# Mutations in an antibody Fv designed against an ArnR1-like winged helix-turn-helix protein

The target was an ArnR1-like winged helix-turn-helix domain-containing protein from Capnocytophaga.

Target sequence: MLLEEKIYLLQLIRDVNKGEEVSIPSIDRRIIRKYPEIIYQGKLKMYLSDLEEEGYLAFVDAITLQLTQKGKDCLTLYKPQQE

Starting Fv, with the heavy chain (HC) and light chain (LC) each numbered sequentially: VH: DVQLQESGPSLVKPSQTLSLTCSVTGDTRSVFLVSWIRKFPGNRLEYMGYVLRSGKAGYNPSLKSRISITRDTSKNQYYLDLNSVTTEDTATYYCANDYPEYWGQGTLVTVSA VL: DIVLTQSPATLSVTPGNSVSLSCRASQSIEDLLHWYQQKSHESPRLLIKYADTLESGIPSRFSGSGSGTDFTLSINSVETEDFGMYFCQQLYSSLTTFGGGTKLEIK

Here is the predicted structure of the unmutated complex.
């Protein structure tokens, strides 16, 4: 099961241009301004790299990423855990 | 933290190929690309290009016909080849990760007859 | 290419005074601009992300502002450790570019 923070990041990416050719700087900027406590301390790059390695997103160029089909399917099936 | 270190020759003759290696250690899982940047005499910085984890590279158009940036996935090493150098390629060469975030210490390469 | 023009090329200041450094872009880059400091014999150090966000560990006397094409780095009450080169960098294009730099030196 993916960490809640990684799921949240995938949701943010989907909300930008439906996860297609999304600017990494624009995502980073959005997080810094709106959610600094959750991902503020440099975790964004670690999460992006993990998600790419796990097959949920792909880097298109130095500043651009997109969701893979696995990433889109993950969000379609996601159910928050009730604890 | 990520550490980057450049290595290669400090002197190259005109018309030859400048070849440099960047060795990356530390938290390498958080590195999604490596870039090469050079600083000319007079302190001007030039972004030369990058290579992604996938091996896909992008190059500064001013260097496109002369430059190659590659990686060896098993060694966490990244390579710069710059063909047909002239004295105007004399610069300090840096490798860096991502934005950049961390930079190597830099290596001065002099192109001289 | 997106050209970043920094001014002035050299800025002389007495420690304790405040300064502002300019970076202008040849086209709008939104707020996707970073500021770096580079002291002699050192690698560049990131100061400001995305025009106005201070990097962790950077003194609060540094601040940034601007968007679009005009950007400013401000240093309130310059300290002796602040002398060196300052560069802006745009992250709007996948092949980033740097400004020509401003040398901050003691008056």
């Amino acid at each position: 099961m993916l960490l809640e923070e990684k799921i949240y990041l995938l949701q943010l990416i989907r909300d930008v241009n439906k996860g297609e050719e999304v600017s990494i700087p624009s995502i980073d900027r959005r997080i810094i301004r709106k959610y600094p406590e959750i991902i503020y301390q440099g975790k964004l790059k670690m999460y992006l790299s993990d998600l790419e390695e796990e097959g949920y997103l792909a880097f298109v160029d130095a500043i651009t990423l997109q969701l893979t089909q696995k990433g889109k399917d993950c969000l379609t099936l996601y159910k928050p855990q009730q604890e | 933290d990520v550490q980057l270190q450049e290595s290669g020759p400090s002197l190259v003759k005109p018309s030859q190929t400048l070849s440099l290696t960047c060795s990356v250690t530390g938290d390498t899982r958080s590195v999604f690309l490596v870039s090469w940047i050079r600083k000319f005499p007079g302190n001007r910085l030039e972004y030369m290009g990058y290579v992604l984890r996938s091996g896909k590279a992008g190059y500064n158009p001013s260097l496109k016909s002369r430059i190659s940036i590659t990686r060896d996935t098993s060694k966490n090493q990244y390579y710069l080849d710059l063909n047909s150098v002239t004295t105007e390629d004399t610069a300090t060469y840096y490798c860096a990760n991502d934005y950049p975030e961390y930079w190597g210490q830099g290596t001065l390469v002099t192109v001289s007859a | 290419d997106i050209v970043l023009t920094q001014s002035p090329a050299t800025l002389s200041v007495t420690p304790g005074n405040s300064v502002s450094l300019s970076c202008r872009a040849s086209q709008s880059i939104e707020d996707l601009l970073h500021w770096y400091q580079q002291k002699s014999h050192e690698s560049p150090r990131l100061l400001i992300k995305y025009a106005d966000t201070l990097e962790s560990g950077i003194p609060s006397r540094f601040s940034g502002s601007g968007s679009g094409t005009d950007f400013t780095l401000s240093i309130n009450s310059v300290e002796t450790e602040d002398f060196g080169m300052y560069f802006c960098q745009q992250l709007y294009s996948s092949l980033t570019t740097f400004g020509g730099g401003t040398k901050l030196e003691i008056k």

Computation, not experiment, underlies every structure and every effect on binding reported here.

## CDR-H1, CDR-H2 and CDR-L2

Variant HC Y50K + HC R53A + LC Y50W showed a large loss in predicted affinity relative to the starting design, which remained the template. In that design, HC Y50 lay against target D61 and A62, while HC R53 hydrogen-bonded to target S49 and formed a salt bridge with target E52. LC Y50 rested on target P25, D28, R29 and I32 and hydrogen-bonded to D28. The variant could not be placed reliably on the target, and the loss could not be assigned to any one mutation.

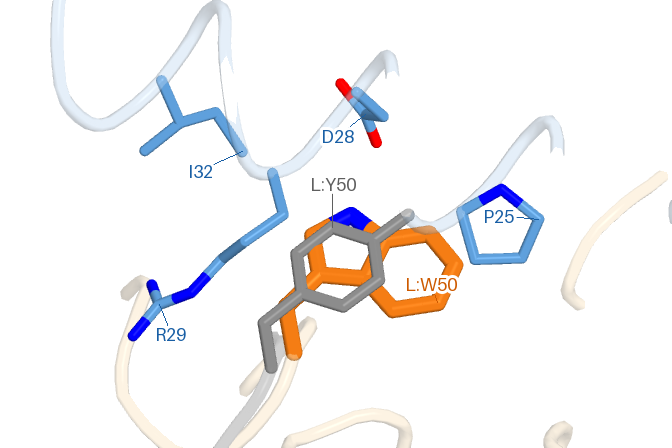
LC Y50W overlaid on the template's pose, with the old side chain in gray, the new one in orange and target P25, D28, R29 and I32 in blue. Throughout, dashed lines are the polar contacts of just the one model drawn; some don't hold up in repeat predictions, and the text doesn't count them.

Predicted affinity for the HC F32G variant stayed about the same. The phenylalanine had packed against target K45 and F59, whereas glycine only grazed target S49 and F59. The ring therefore seemed to contribute little on balance, for reasons the contacts did not reveal. The mutation was not retained.

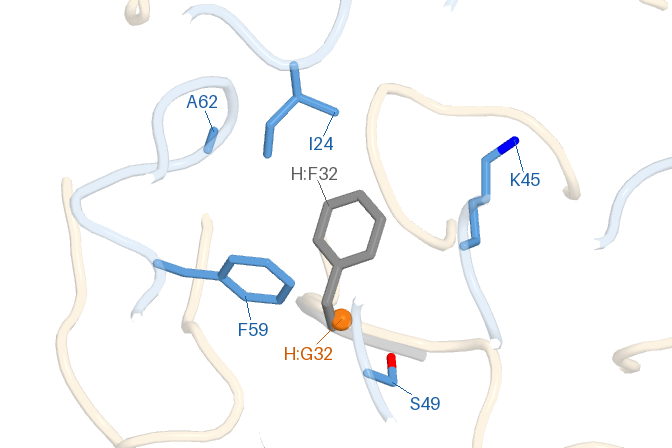
HC F32G beside target I24, K45, S49, F59 and A62.

Against the target, the LC Y50W variant was predicted to perform far worse than the template and was discarded. Tryptophan kept only the contact with target P25, giving up the packing against target D28, R29 and I32 and the hydrogen bond to D28. The salt bridge between LC D31 and target R33 also disappeared. The larger indole probably could not lie along this helix as the tyrosine had.

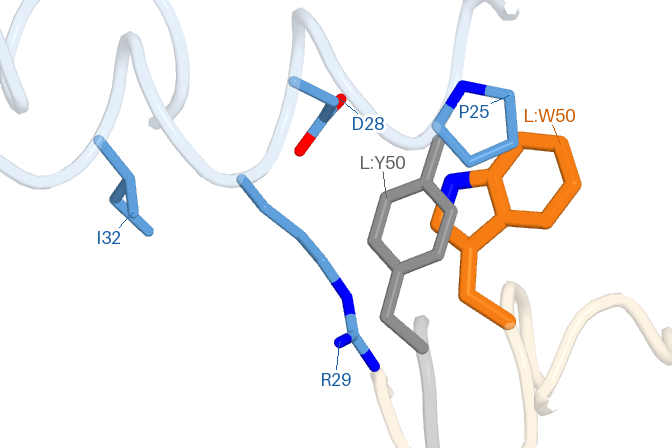
LC Y50W with target P25, D28, R29 and I32.

The HC R29V + LC Y50F variant's engagement with the target was predicted to weaken, and the template was kept. Valine merely brushed target S49, whereas HC R29 had made a backbone hydrogen bond to it and salt bridges with target D50 and E53. LC F50 still covered target P25, D28 and R29, but lost I32 and, lacking a hydroxyl, the hydrogen bond to D28. The missing polar contacts at either site could have accounted for the decline.

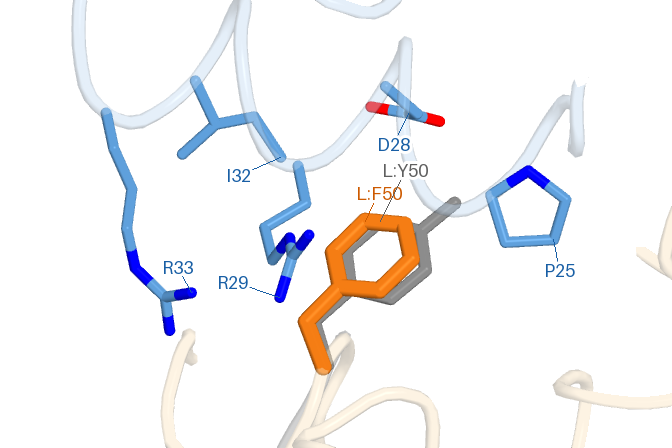
LC Y50F with target P25, D28, R29, I32 and R33.

## CDR-L1 and the heavy-chain loops

For HC K56I + LC D31W, modelled binding deteriorated sharply, and neither mutation was kept. HC K56 had hydrogen-bonded to the backbone of target V60, and LC D31 had formed salt bridges with target R29 and R33. No dependable complex was obtained for the variant. Neither hydrophobic replacement would be expected to reproduce these interactions, although their separate effects were not resolved.

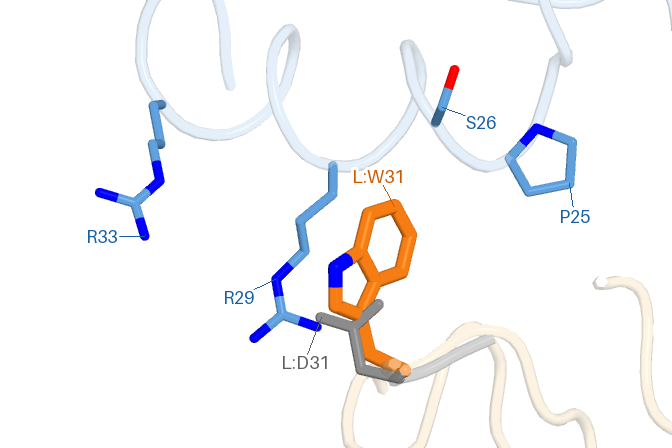
LC D31W near target P25, S26, R29 and R33.

Variant HC Y50R, evaluated against the target, gave a large loss in computed affinity and was rejected. The tyrosine's packing against target D61 and A62 gave way to an uncertain binding mode. An arginine might seem a natural partner for D61, but the result suggested that an aromatic ring suited this site better than a flexible, positively charged side chain.

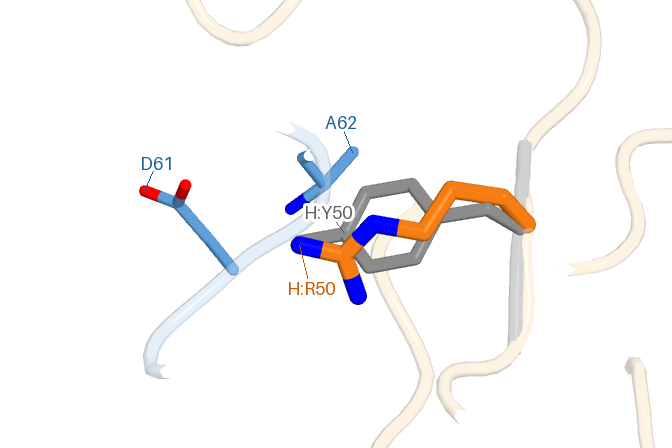
HC Y50R overlaid on the template's pose, beside target D61 and A62.

Predicted affinity for the HC R29H + HC D98N variant went up, and it became the template. HC H29 gave up the arginine's salt bridges but kept the backbone hydrogen bond to target S49. It also packed against target S49, D50 and E53 and hydrogen-bonded to both the side chain and backbone of D50. HC N98 made only glancing contact with target K45, where the aspartate had formed a salt bridge. Elsewhere, HC S30 came to rest against target K45, and LC K49 now lay close to that same lysine, a potentially repulsive pairing. The close fit of the imidazole may have outweighed the lost ion pairs, but neither mutation was tested alone.

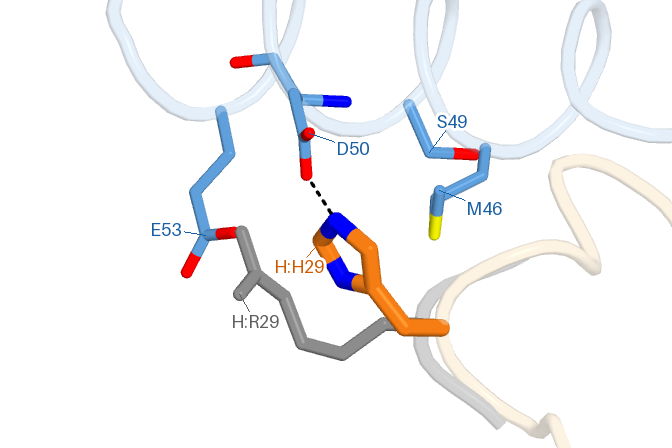
HC R29H with target M46, S49, D50 and E53.

The HC Y50R + LC Y50R variant was computed to perform far worse than this new template and was dropped. It removed both the ring lying on target D61 and A62 and the ring spanning target P25, D28, R29 and I32, and no credible pose was found. HC Y50R had already been damaging alone, so this pair said little about the LC mutation.

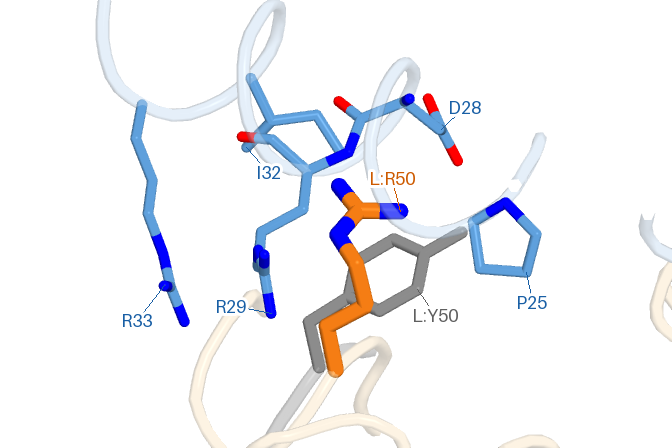
LC Y50R overlaid on the template's pose, with target P25, D28, R29, I32 and R33.

The HC F32M + LC D31R variant's modelled engagement with the target faded markedly, leaving the template unchanged. HC F32 had contacted target I24, K45 and F59, and LC D31 had paired with target R29 and R33. The new contacts could not be established. Because HC position 32 had earlier tolerated glycine, the likelier cause was an arginine at LC position 31 facing two target arginines, although this was not isolated.

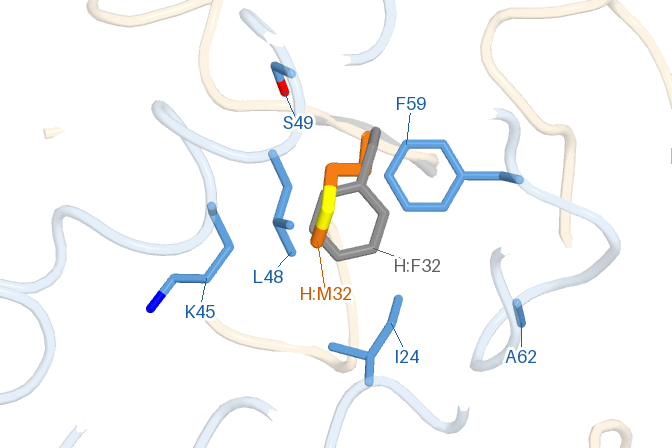
HC F32M among target I24, K45, L48, S49, F59 and A62.

With HC Y50W, predicted binding improved, and the mutation was carried into the template. Tryptophan lay against the same target residues as tyrosine, D61 and A62, and its broader ring plausibly covered them more fully. Farther away, HC H29 stopped packing against target D50, and LC K49 was no longer close to target K45. Relief of that like-charge pairing may also have helped.

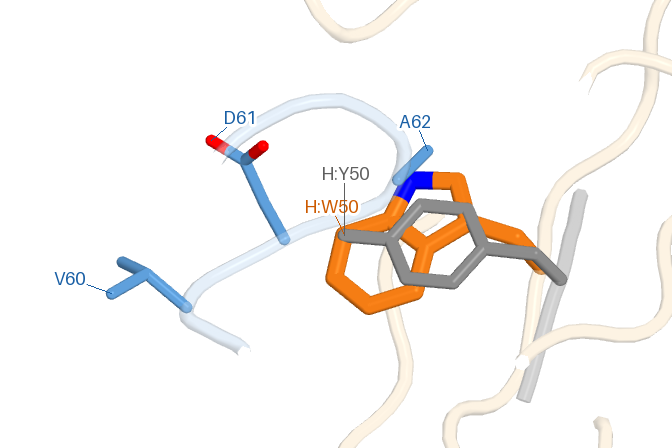
HC Y50W beside target V60, D61 and A62.

Variant HC H29N showed a large loss in predicted affinity and was not adopted. Asparagine preserved the backbone hydrogen bond to target S49, but neither the packing against S49 nor the hydrogen bond to target D50. HC R53 gained a salt bridge with target E53, while LC K49 again approached target K45. Polarity alone thus appeared insufficient here, perhaps because the smaller amide lacked the reach and surface of the imidazole.

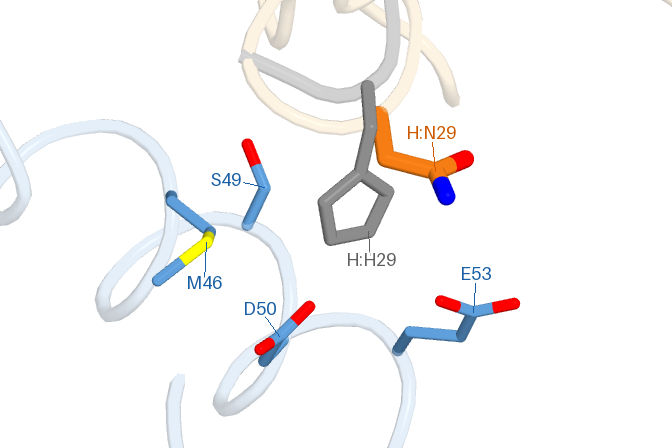
HC H29N with target M46, S49, D50 and E53.

## Contacts around target P25, S49 and A62

Predicted affinity for the HC P100L + LC L32F + LC Y92L variant rose, and all three mutations entered the template. LC L32 had touched only target P25, whereas phenylalanine extended across target P25, S26 and R29. HC position 100 made no persistent target contact before or after, and LC position 92 continued to skim target I63. Elsewhere, HC Y99 gained packing against target I63 and a hydrogen bond to the backbone of target A62, and HC F32 reached target L48. The wider footprint of LC F32 was the most direct explanation, but the other mutations could have acted by reshaping the loops.

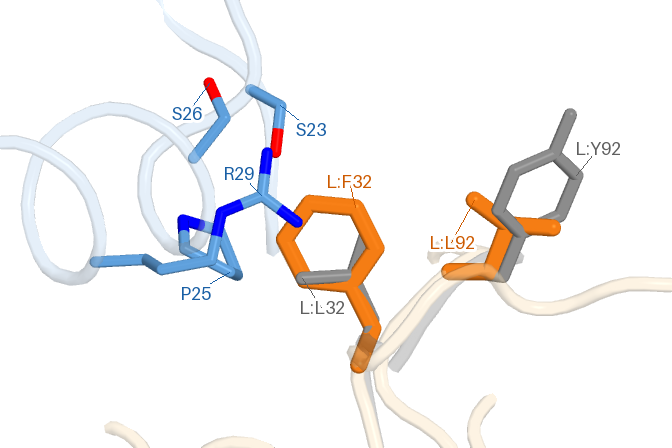
LC L32F and LC Y92L with target S23, P25, S26 and R29.

Against the target, the HC H29L + HC W50Y variant was expected to perform worse than the template, which was retained. Leucine kept the backbone hydrogen bond to target S49 but lost the packing there and the hydrogen bond to target D50. The restored tyrosine still met target D61 and A62. HC K56 ceased to pack against target V60, HC F32 exchanged target L48 for I24, and HC Y99 gained target P25. Given the earlier single mutations at these two positions, both changes may have contributed.

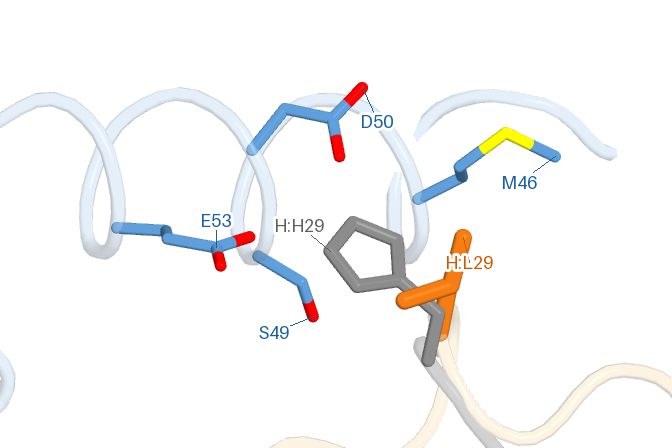
HC H29L with target M46, S49, D50 and E53.

The HC H29I + HC W50Y + LC F32L variant's engagement with the target was predicted to fall steeply, and it was set aside. Isoleucine, like leucine, held only the backbone hydrogen bond to target S49, and HC Y50 again lay on target D61 and A62. LC L32 contacted target P25 and R29 but not S26. HC F32 lost target L48, while HC Y99 picked up target P25. The deeper loss than in the preceding variant was consistent with a role for the LC F32 ring, although the β-branched isoleucine could also have been responsible.

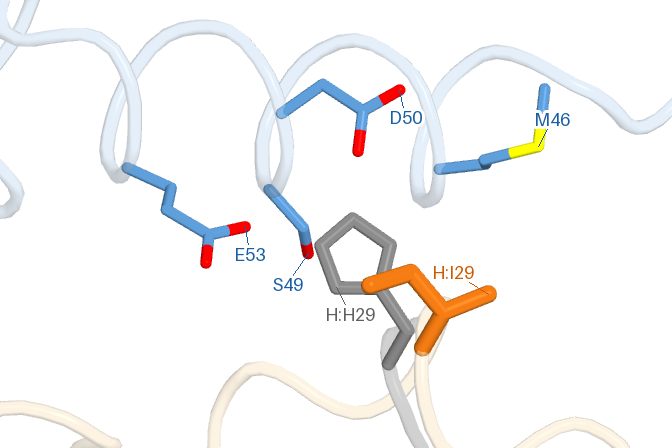
HC H29I with target M46, S49, D50 and E53.

For LC Y50R alone, computed binding deteriorated severely, and the template stood. The tyrosine had packed along target P25, D28, R29 and I32, with a hydrogen bond to D28 and a backbone hydrogen bond to target R33. The variant had no well-defined position on the target. Arginine could in principle pair with target D28, but it probably lost the ring's fit and brought positive charge near target R29 and R33.

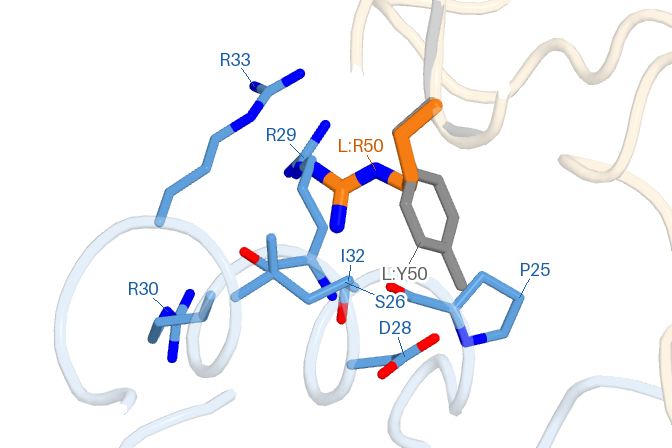
LC Y50R overlaid on the template's pose, with target residues including P25, D28, R29, I32 and R33.

## The interface as a whole

The best design carried HC R29H + HC Y50W + HC D98N + HC P100L + LC L32F + LC Y92L. Its interface was modelled with confidence, and its predicted binding was far better than that of the starting design.

Best design: VH: DVQLQESGPSLVKPSQTLSLTCSVTGDTHSVFLVSWIRKFPGNRLEYMGWVLRSGKAGYNPSLKSRISITRDTSKNQYYLDLNSVTTEDTATYYCANNYLEYWGQGTLVTVSA VL: DIVLTQSPATLSVTPGNSVSLSCRASQSIEDFLHWYQQKSHESPRLLIKYADTLESGIPSRFSGSGSGTDFTLSINSVETEDFGMYFCQQLLSSLTTFGGGTKLEIK

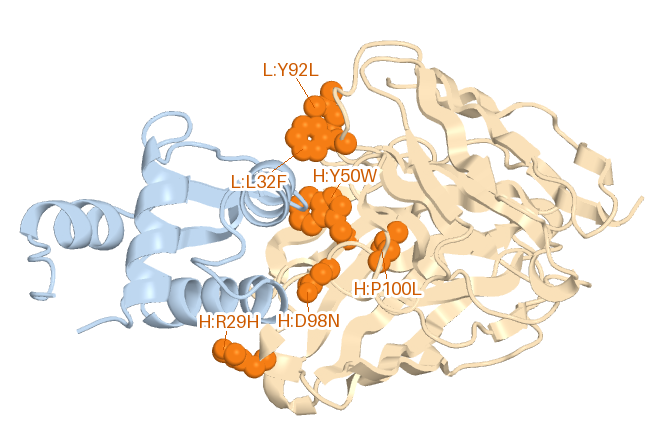
The final complex, with the target in pale blue, the Fv in pale orange and the side chains that differ from the start as orange spheres.

On the target helix bearing P25, D28, R29 and R33, the predictions favored tyrosine at LC position 50, where it combined ring packing with a hydrogen bond. The best design flanked it with LC F32, which arrived with other mutations, and with acidic LC E30, D31 and D52 facing the target arginines.

At target D61 and A62, the predictions favored an aromatic residue at HC position 50, with tryptophan ahead of tyrosine. HC L52, K56 and Y99 covered the surrounding surface. On the target helix spanning K45 to E53, they favored histidine at HC position 29, which both packed and hydrogen-bonded. HC R53 and HC E101 supplied salt bridges to target E52 and K45, respectively, although neither was tested alone, and the HC F32 ring appeared dispensable in the starting design.

The predictions argued against arginine at position 50 of either chain, tryptophan at LC position 50 and asparagine at HC position 29. On evidence from combined mutations only, they also disfavored aliphatic residues at HC position 29 and a bulky or basic replacement for LC D31. Overall, they favored rings sized to each site, with hydrogen-bonding groups facing target D28 and D50, over simply placing a positive charge beside each target acid.